The target was large ribosomal subunit protein uL29 from Sulfolobaceae: MPHKTNDFLEDIRKLEIQDLNKRLQDTIADLIKLRAEARVGTIKDTASIRNMRKNIARLKTVINEKKRNSHREEKH

The starting antibody Fv, with its heavy chain (HC) and light chain (LC) each numbered sequentially, was: VH: EVQLQQSGAELVKPGASVKLSCTASGFTLTYRFMHWVKQRPEQGLEWIGRIYAKDGDTKYDPKFQGKATITADTSSNAAYLQLSSLTSEDTAVYFCARDYFDRAYWGQGTLVTVSS VL: DIVLTQSPASLAVSLGQRATISCRASESNPYYFLYGLHWYQQKPGQPPKLLIYRASYLASGIPTRFSGSGSRTDFTLTINPVEADDVATYYCQQLGVSYLAFGGGTKLEIK

All structures and binding changes here came from a model's predictions of each variant's interface, not from measurements.

Round 1 tested HC Y52D/F101D. HC Tyr52 had rested against target Lys14 and hydrogen-bonded to its backbone, while HC Phe101 lay across target Asp19, Lys22 and Arg23. The pair was predicted to be strongly deleterious. The model could not place the variant reliably, perhaps because short carboxylates could not replace two broad rings, even beside positive charges.

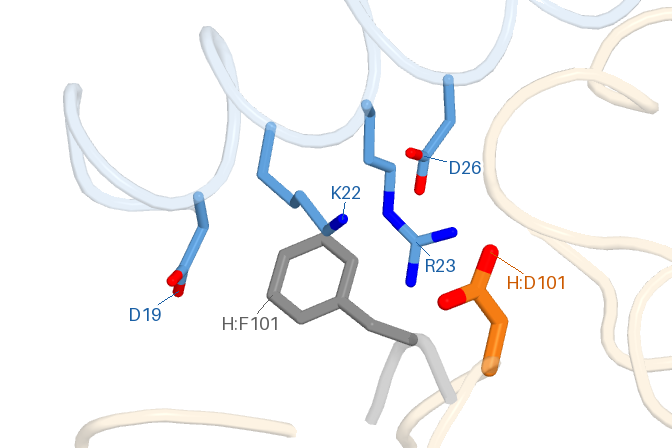
HC F101D overlaid on the earlier pose near target Asp19, Lys22, Arg23 and Asp26, with the old side chain gray, the new one orange and target residues blue. Here and below, any dashes link polar atoms that lie close in one sampled model; the description keeps to bonds found in a majority of the models.

Round 2, HC Y52N/D57W, changed two neighbors of target Lys14: HC Tyr52, and HC Asp57, its salt-bridge partner. The prediction was again strongly deleterious, with no dependable binding mode. Losing both a ring and a countercharge probably left that lysine poorly held.

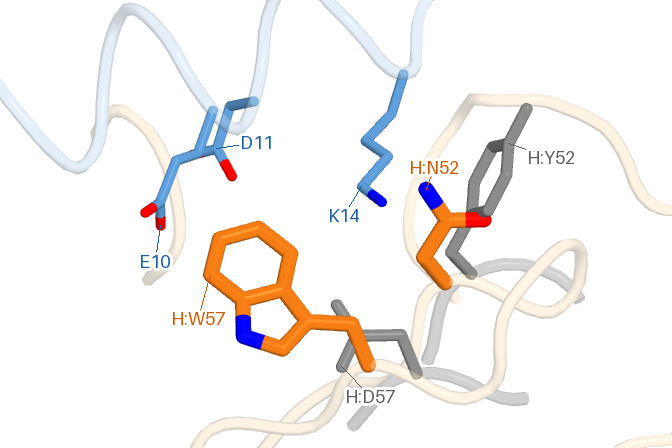
HC Y52N/D57W with target Glu10, Asp11 and Lys14.

In round 3, HC D57Y replaced the same salt-bridging aspartate, and LC Y32P replaced a tyrosine with no consistent target contact. This was predicted to be deleterious, and the pose was uncertain. The missing charge could have been responsible, as could proline's constraint on CDR-L1.

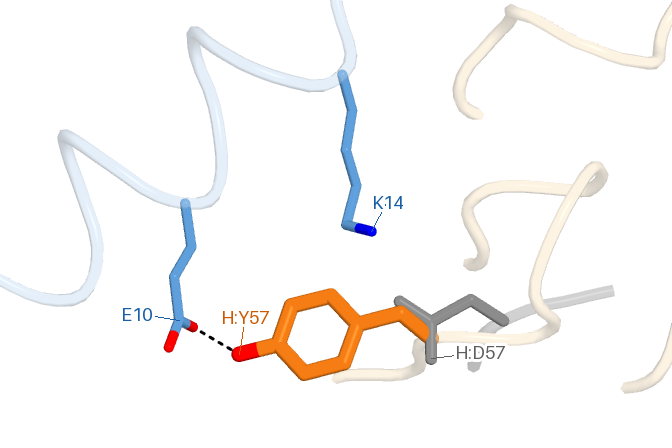
HC D57Y beside target Glu10 and Lys14.

Round 4 combined HC R32K with LC L34I. HC Arg32 had formed a salt bridge with target Asp19, and LC Leu34 had only grazed target Asp30 and Asn55. The substitutions were predicted to be beneficial and became the template. HC Lys32 paired with both Glu16 and Asp19 of the target, while LC Ile34 just brushed the target's Leu34. A lysine shared between two acids was a plausible source of the gain, though neither change was tested alone.

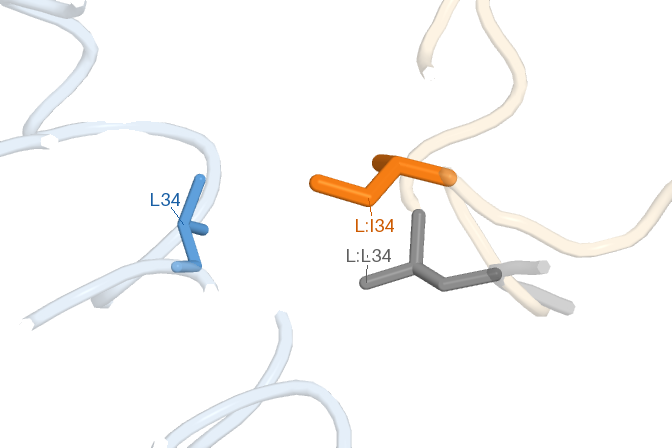
LC L34I near target Leu34, with the old binder overlaid on the new pose.

Round 5 tried HC Y100V/LC Y32W, at tyrosines that now leaned on target Asp19 and Phe8, respectively. The predicted effect was neutral, and the template stayed. Neither replacement held a steady contact, suggesting that those two interactions contributed little.

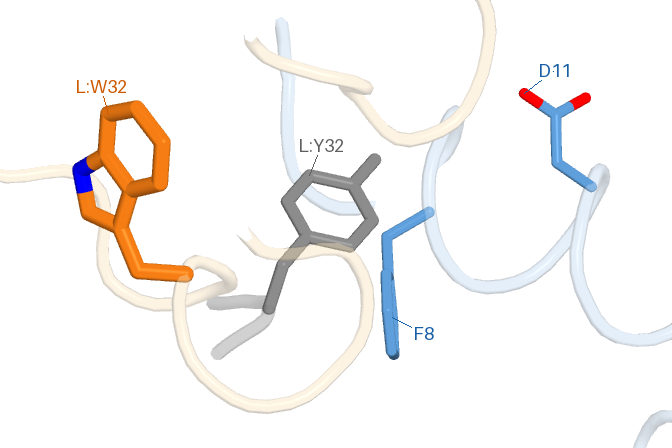
LC Y32W near target Phe8 and Asp11.

Round 6 brought HC R50G/F101Y. HC Arg50 had by then been only marginally in touch with target Asp11, and HC Phe101 sat against target Lys22 and Arg23. A beneficial prediction made this the new template. HC Tyr101 kept the ring's packing and added a hydrogen bond to target Asp26, while HC Gly50 made no lasting contact. The pose also shifted: LC Tyr35 reached target Met1, Pro2 and Asp11, and target Lys14 lost its backbone bond to HC Tyr52 and its salt bridge to HC Asp55. The added hydroxyl likely suited this charged helix face, but removing the bulky arginine may also have allowed the repositioning.

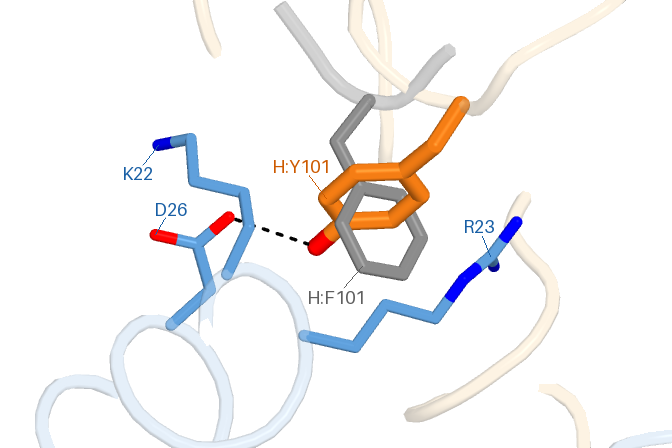
HC F101Y with target Lys22, Arg23 and Asp26.

In round 7, HC Y100W/LC Y57Q replaced tyrosines that hydrogen-bonded to target Asp19 and Asp30, respectively. The change was predicted to be neutral and was not kept. Both new side chains lost steady contact, but LC Arg54 gained a salt bridge with target Asp26 and LC Ile34 settled against target Arg23, possibly compensating.

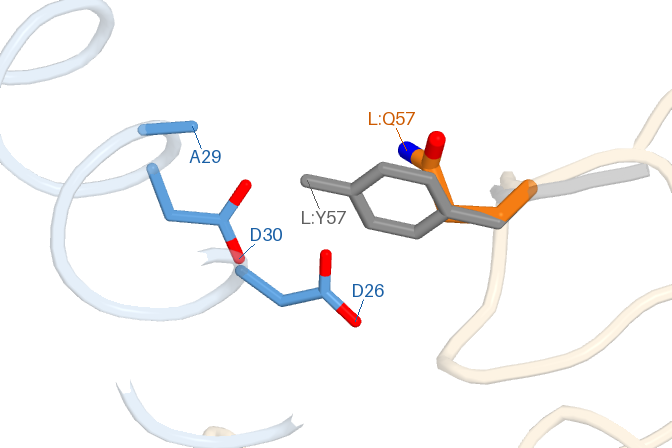
LC Y57Q near target Asp26, Ala29 and Asp30.

Round 8 paired the reversion HC Y101F with LC Y31L. HC Tyr101 had been bonded to target Asp26; LC Tyr31 had bonded to the backbone of target Thr5 and packed against target Phe8 and Arg58. Together they were predicted to be strongly deleterious. HC Phe101 retained only target Arg23, and LC Leu31 only target Phe8. Earlier bonds to target Lys14 returned, but apparently could not make up for weakening two separate anchors.

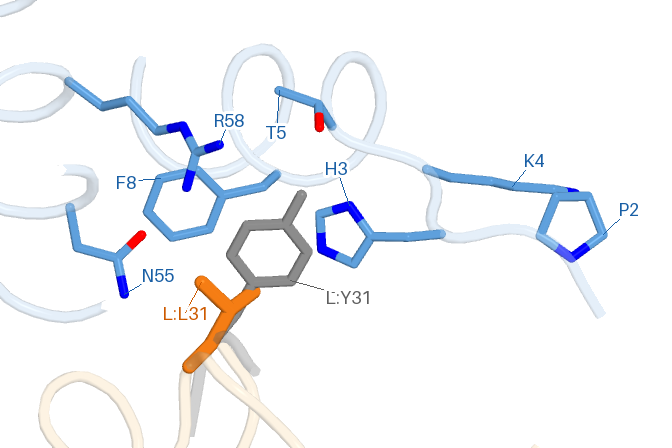
LC Y31L among target Thr5, Phe8, Arg58 and their neighbors.

Round 9 tested HC F33Y, at a ring touching target Lys14, with LC Y57L, at the tyrosine bonded to target Asp30. The model predicted a neutral result, so the template stood. HC Tyr33 preserved the lysine contact, and LC Leu57 merely skimmed target Asp26. As in round 7, the bond to target Asp30 looked dispensable.

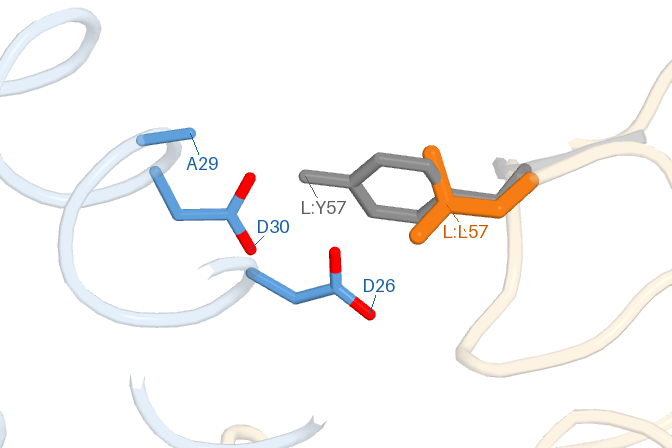
LC Y57L near target Asp26, Ala29 and Asp30.

Round 10 introduced HC Y52R/LC V97Y. HC Tyr52 had lain against target Lys14, and LC Val97 had nestled among target Asp11, Ile12 and Leu15, its backbone bonded to the aspartate. The outcome was predicted to be strongly deleterious, and no reliable pose emerged. Arginine may have repelled the lysine, and tyrosine may have been too large for the valine's site.

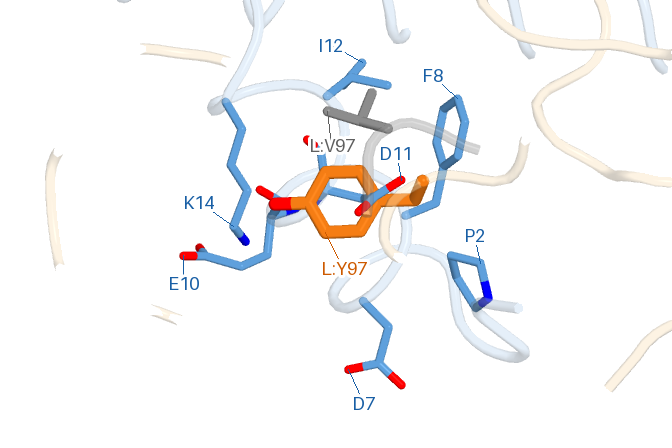
LC V97Y overlaid on the earlier pose, near target Phe8, Asp11, Ile12 and Lys14.

In round 11, HC D99L changed a residue with no regular target contact, and LC F33Y changed a ring resting on target Ser48 and Met52. Predicted to be beneficial, both were carried forward. LC Tyr33 touched target Asp30 and Met52, while HC Leu99 stayed off the target. LC Arg54 gained a salt bridge with target Asp26, but HC Lys32 lost one with target Asp19, so the contacts offered no clear explanation.

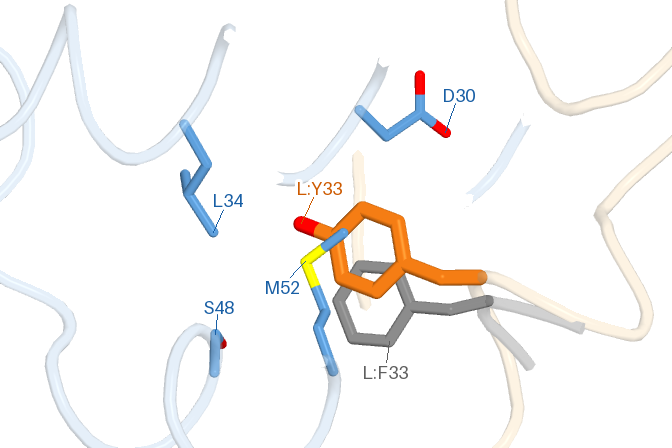
LC F33Y with target Asp30, Leu34, Ser48 and Met52.

Round 12 tried HC R98K/LC Y33V. HC Arg98 had made no stable contact, whereas LC Tyr33 had packed against target Asp30 and Met52. This pair was also predicted to be beneficial and became the template. HC Lys98 lightly touched target Glu16, and LC Val33 had no steady partner. Nearby, HC Tyr100 gained a hydrogen bond to target Glu16, and the HC Tyr101 backbone gained one to target Asp19. The benefit may therefore have come indirectly, from better seating of CDR-H3.

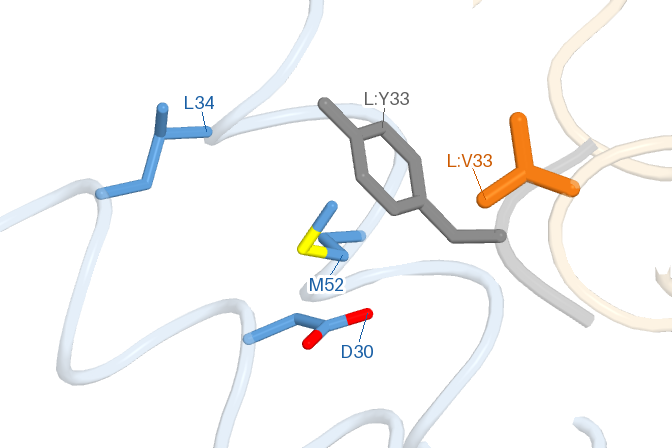
LC Y33V near target Asp30, Leu34 and Met52.

Round 13 tested LC I34S/S98N. LC Ile34 had come to sit among target Phe8, Thr27, Asn55 and Leu59, and LC Ser98 had bonded to target Asp11 through both backbone and side chain. The prediction was strongly deleterious. The pose moved and LC Ser34 lost contact, while LC Asn98 still bonded to target Asp11, though no longer through its backbone. Serine was probably too small and polar for the isoleucine's partly hydrophobic site.

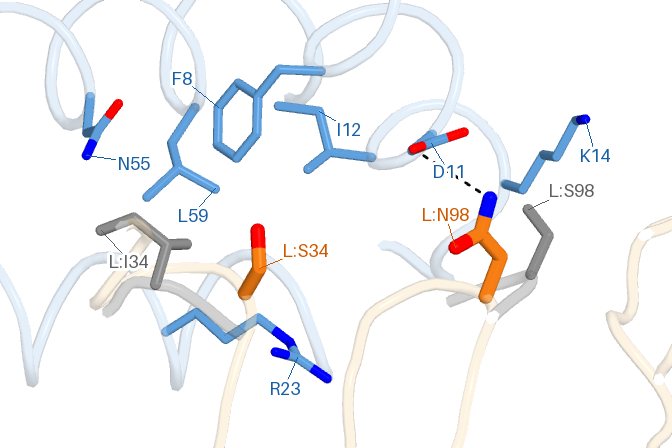
LC I34S/S98N with target Phe8, Asp11, Asn55, Leu59 and their neighbors.

Round 14, LC N29D/L100F, replaced an asparagine bonded to the backbone of target Pro2 and a leucine at the edge of target Met1. These too were predicted to be strongly deleterious. Neither new residue engaged the target, and the bond from LC Glu27 to target His3 and the salt bridge from HC Asp102 to target Lys22 disappeared. Aspartate cannot donate a hydrogen bond to a backbone carbonyl, which may have loosened the target's N-terminus, although the larger phenylalanine could have contributed.

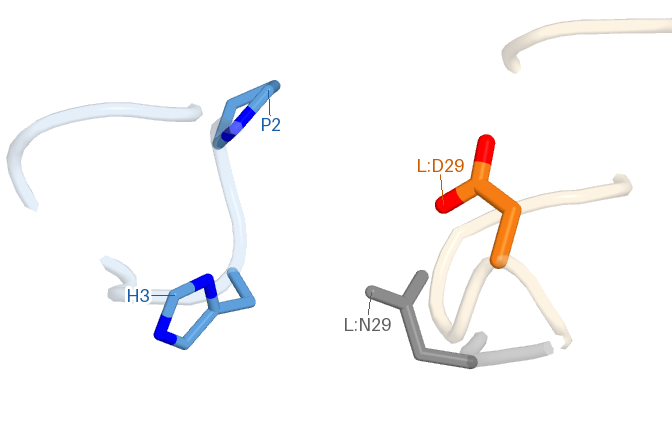
LC N29D beside target Pro2 and His3.

Round 15 combined HC F33Y/Y101R. HC Phe33 had scarcely reached target Lys14, while HC Tyr101 spanned target Asp19, Lys22, Arg23 and Asp26. The variant was predicted to be strongly deleterious and could not be placed with confidence. Since HC F33Y had been tolerated in round 9, the likelier cause was the arginine, which removed the ring and put a positive charge beside two others.

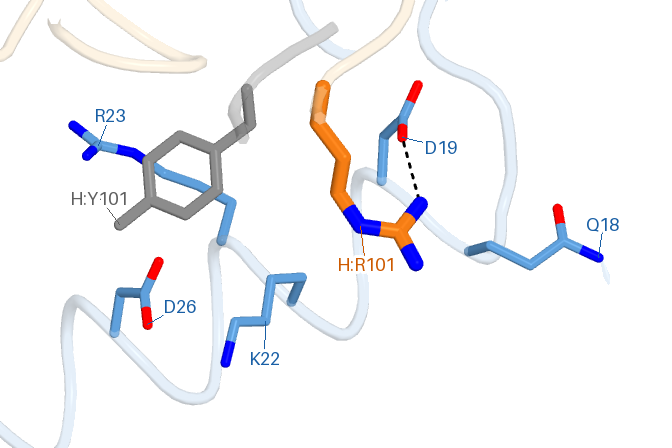
HC Y101R near target Asp19, Lys22, Arg23 and Asp26.

In round 16, LC Y31F/Y99F removed two hydroxyls. LC Tyr31 had bonded to target Thr5 while packing against target His3, Lys4, Phe8 and Asn55; LC Tyr99 had touched target Met1, Pro2 and Asp11. The pair was predicted to be neutral and was not adopted. Both rings kept most of their packing, though the bonds to target Thr5 were gone. Set beside round 8, this suggested that the ring at LC 31 mattered more than its hydroxyl.

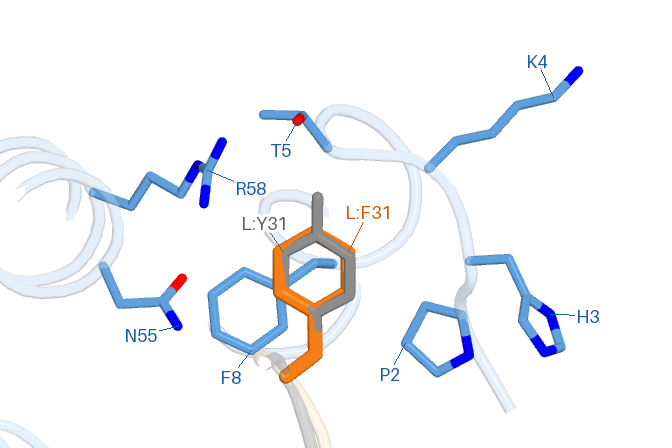
LC Y31F among target His3, Lys4, Thr5, Phe8 and Arg58.

Round 17 tested HC Y52R/LC S98Y, replacing the ring against target Lys14 and the serine bonded to target Asp11. A strongly deleterious effect was predicted. HC Arg52 hardly met the lysine, and LC Tyr98 leaned on it instead of bonding to target Asp11. Charge repulsion and the loss of the serine's bonds could each have played a part.

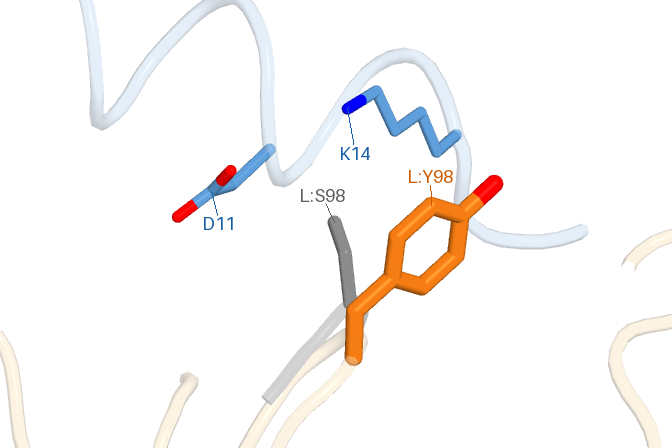
LC S98Y with target Asp11 and Lys14.

The best design was the round 12 template, carrying HC R32K/R50G/R98K/D99L/F101Y and LC F33V/L34I. Its interface was confidently modelled and predicted to be far better than the starting one.

Its sequence was: VH: EVQLQQSGAELVKPGASVKLSCTASGFTLTYKFMHWVKQRPEQGLEWIGGIYAKDGDTKYDPKFQGKATITADTSSNAAYLQLSSLTSEDTAVYFCAKLYYDRAYWGQGTLVTVSS VL: DIVLTQSPASLAVSLGQRATISCRASESNPYYVIYGLHWYQQKPGQPPKLLIYRASYLASGIPTRFSGSGSRTDFTLTINPVEADDVATYYCQQLGVSYLAFGGGTKLEIK

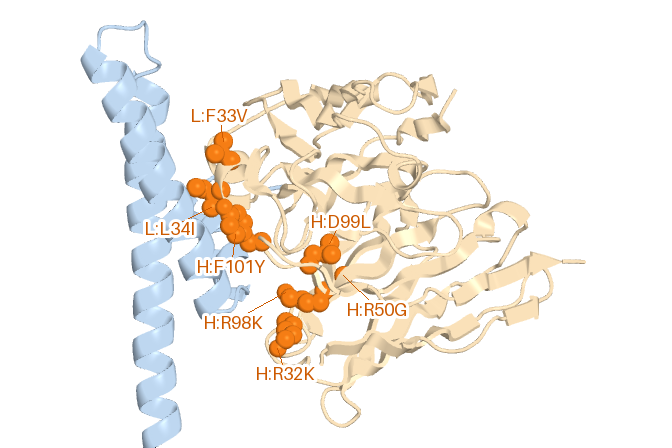
The final complex, with the target pale blue, the binder pale orange and side chains that differ from the start as orange spheres.

Because substitutions came in pairs, the lessons for single positions remained inferences. On the heavy chain, the predictions favored tyrosine at HC 101, with its ring against target Lys22 and Arg23 and its hydroxyl on target Asp26. They also favored flanking target Lys14 with HC Tyr52 and HC Asp57, and placing a lysine at HC 32 near target Glu16.

On the light chain, they favored an aromatic ring at LC 31 and a hydrogen-bond donor at LC 29 for the target's N-terminus, isoleucine at LC 34 against target Phe8 and Leu59, and compact LC Val97 and Ser98 around target Asp11. HC 100 and LC 33 and 57 tolerated varied side chains. The changes to avoid, on these predictions, were a charge of either sign at HC 52 or 101, loss of the acid at HC 57, a small polar residue at LC 34, and added bulk at LC 97 or 98.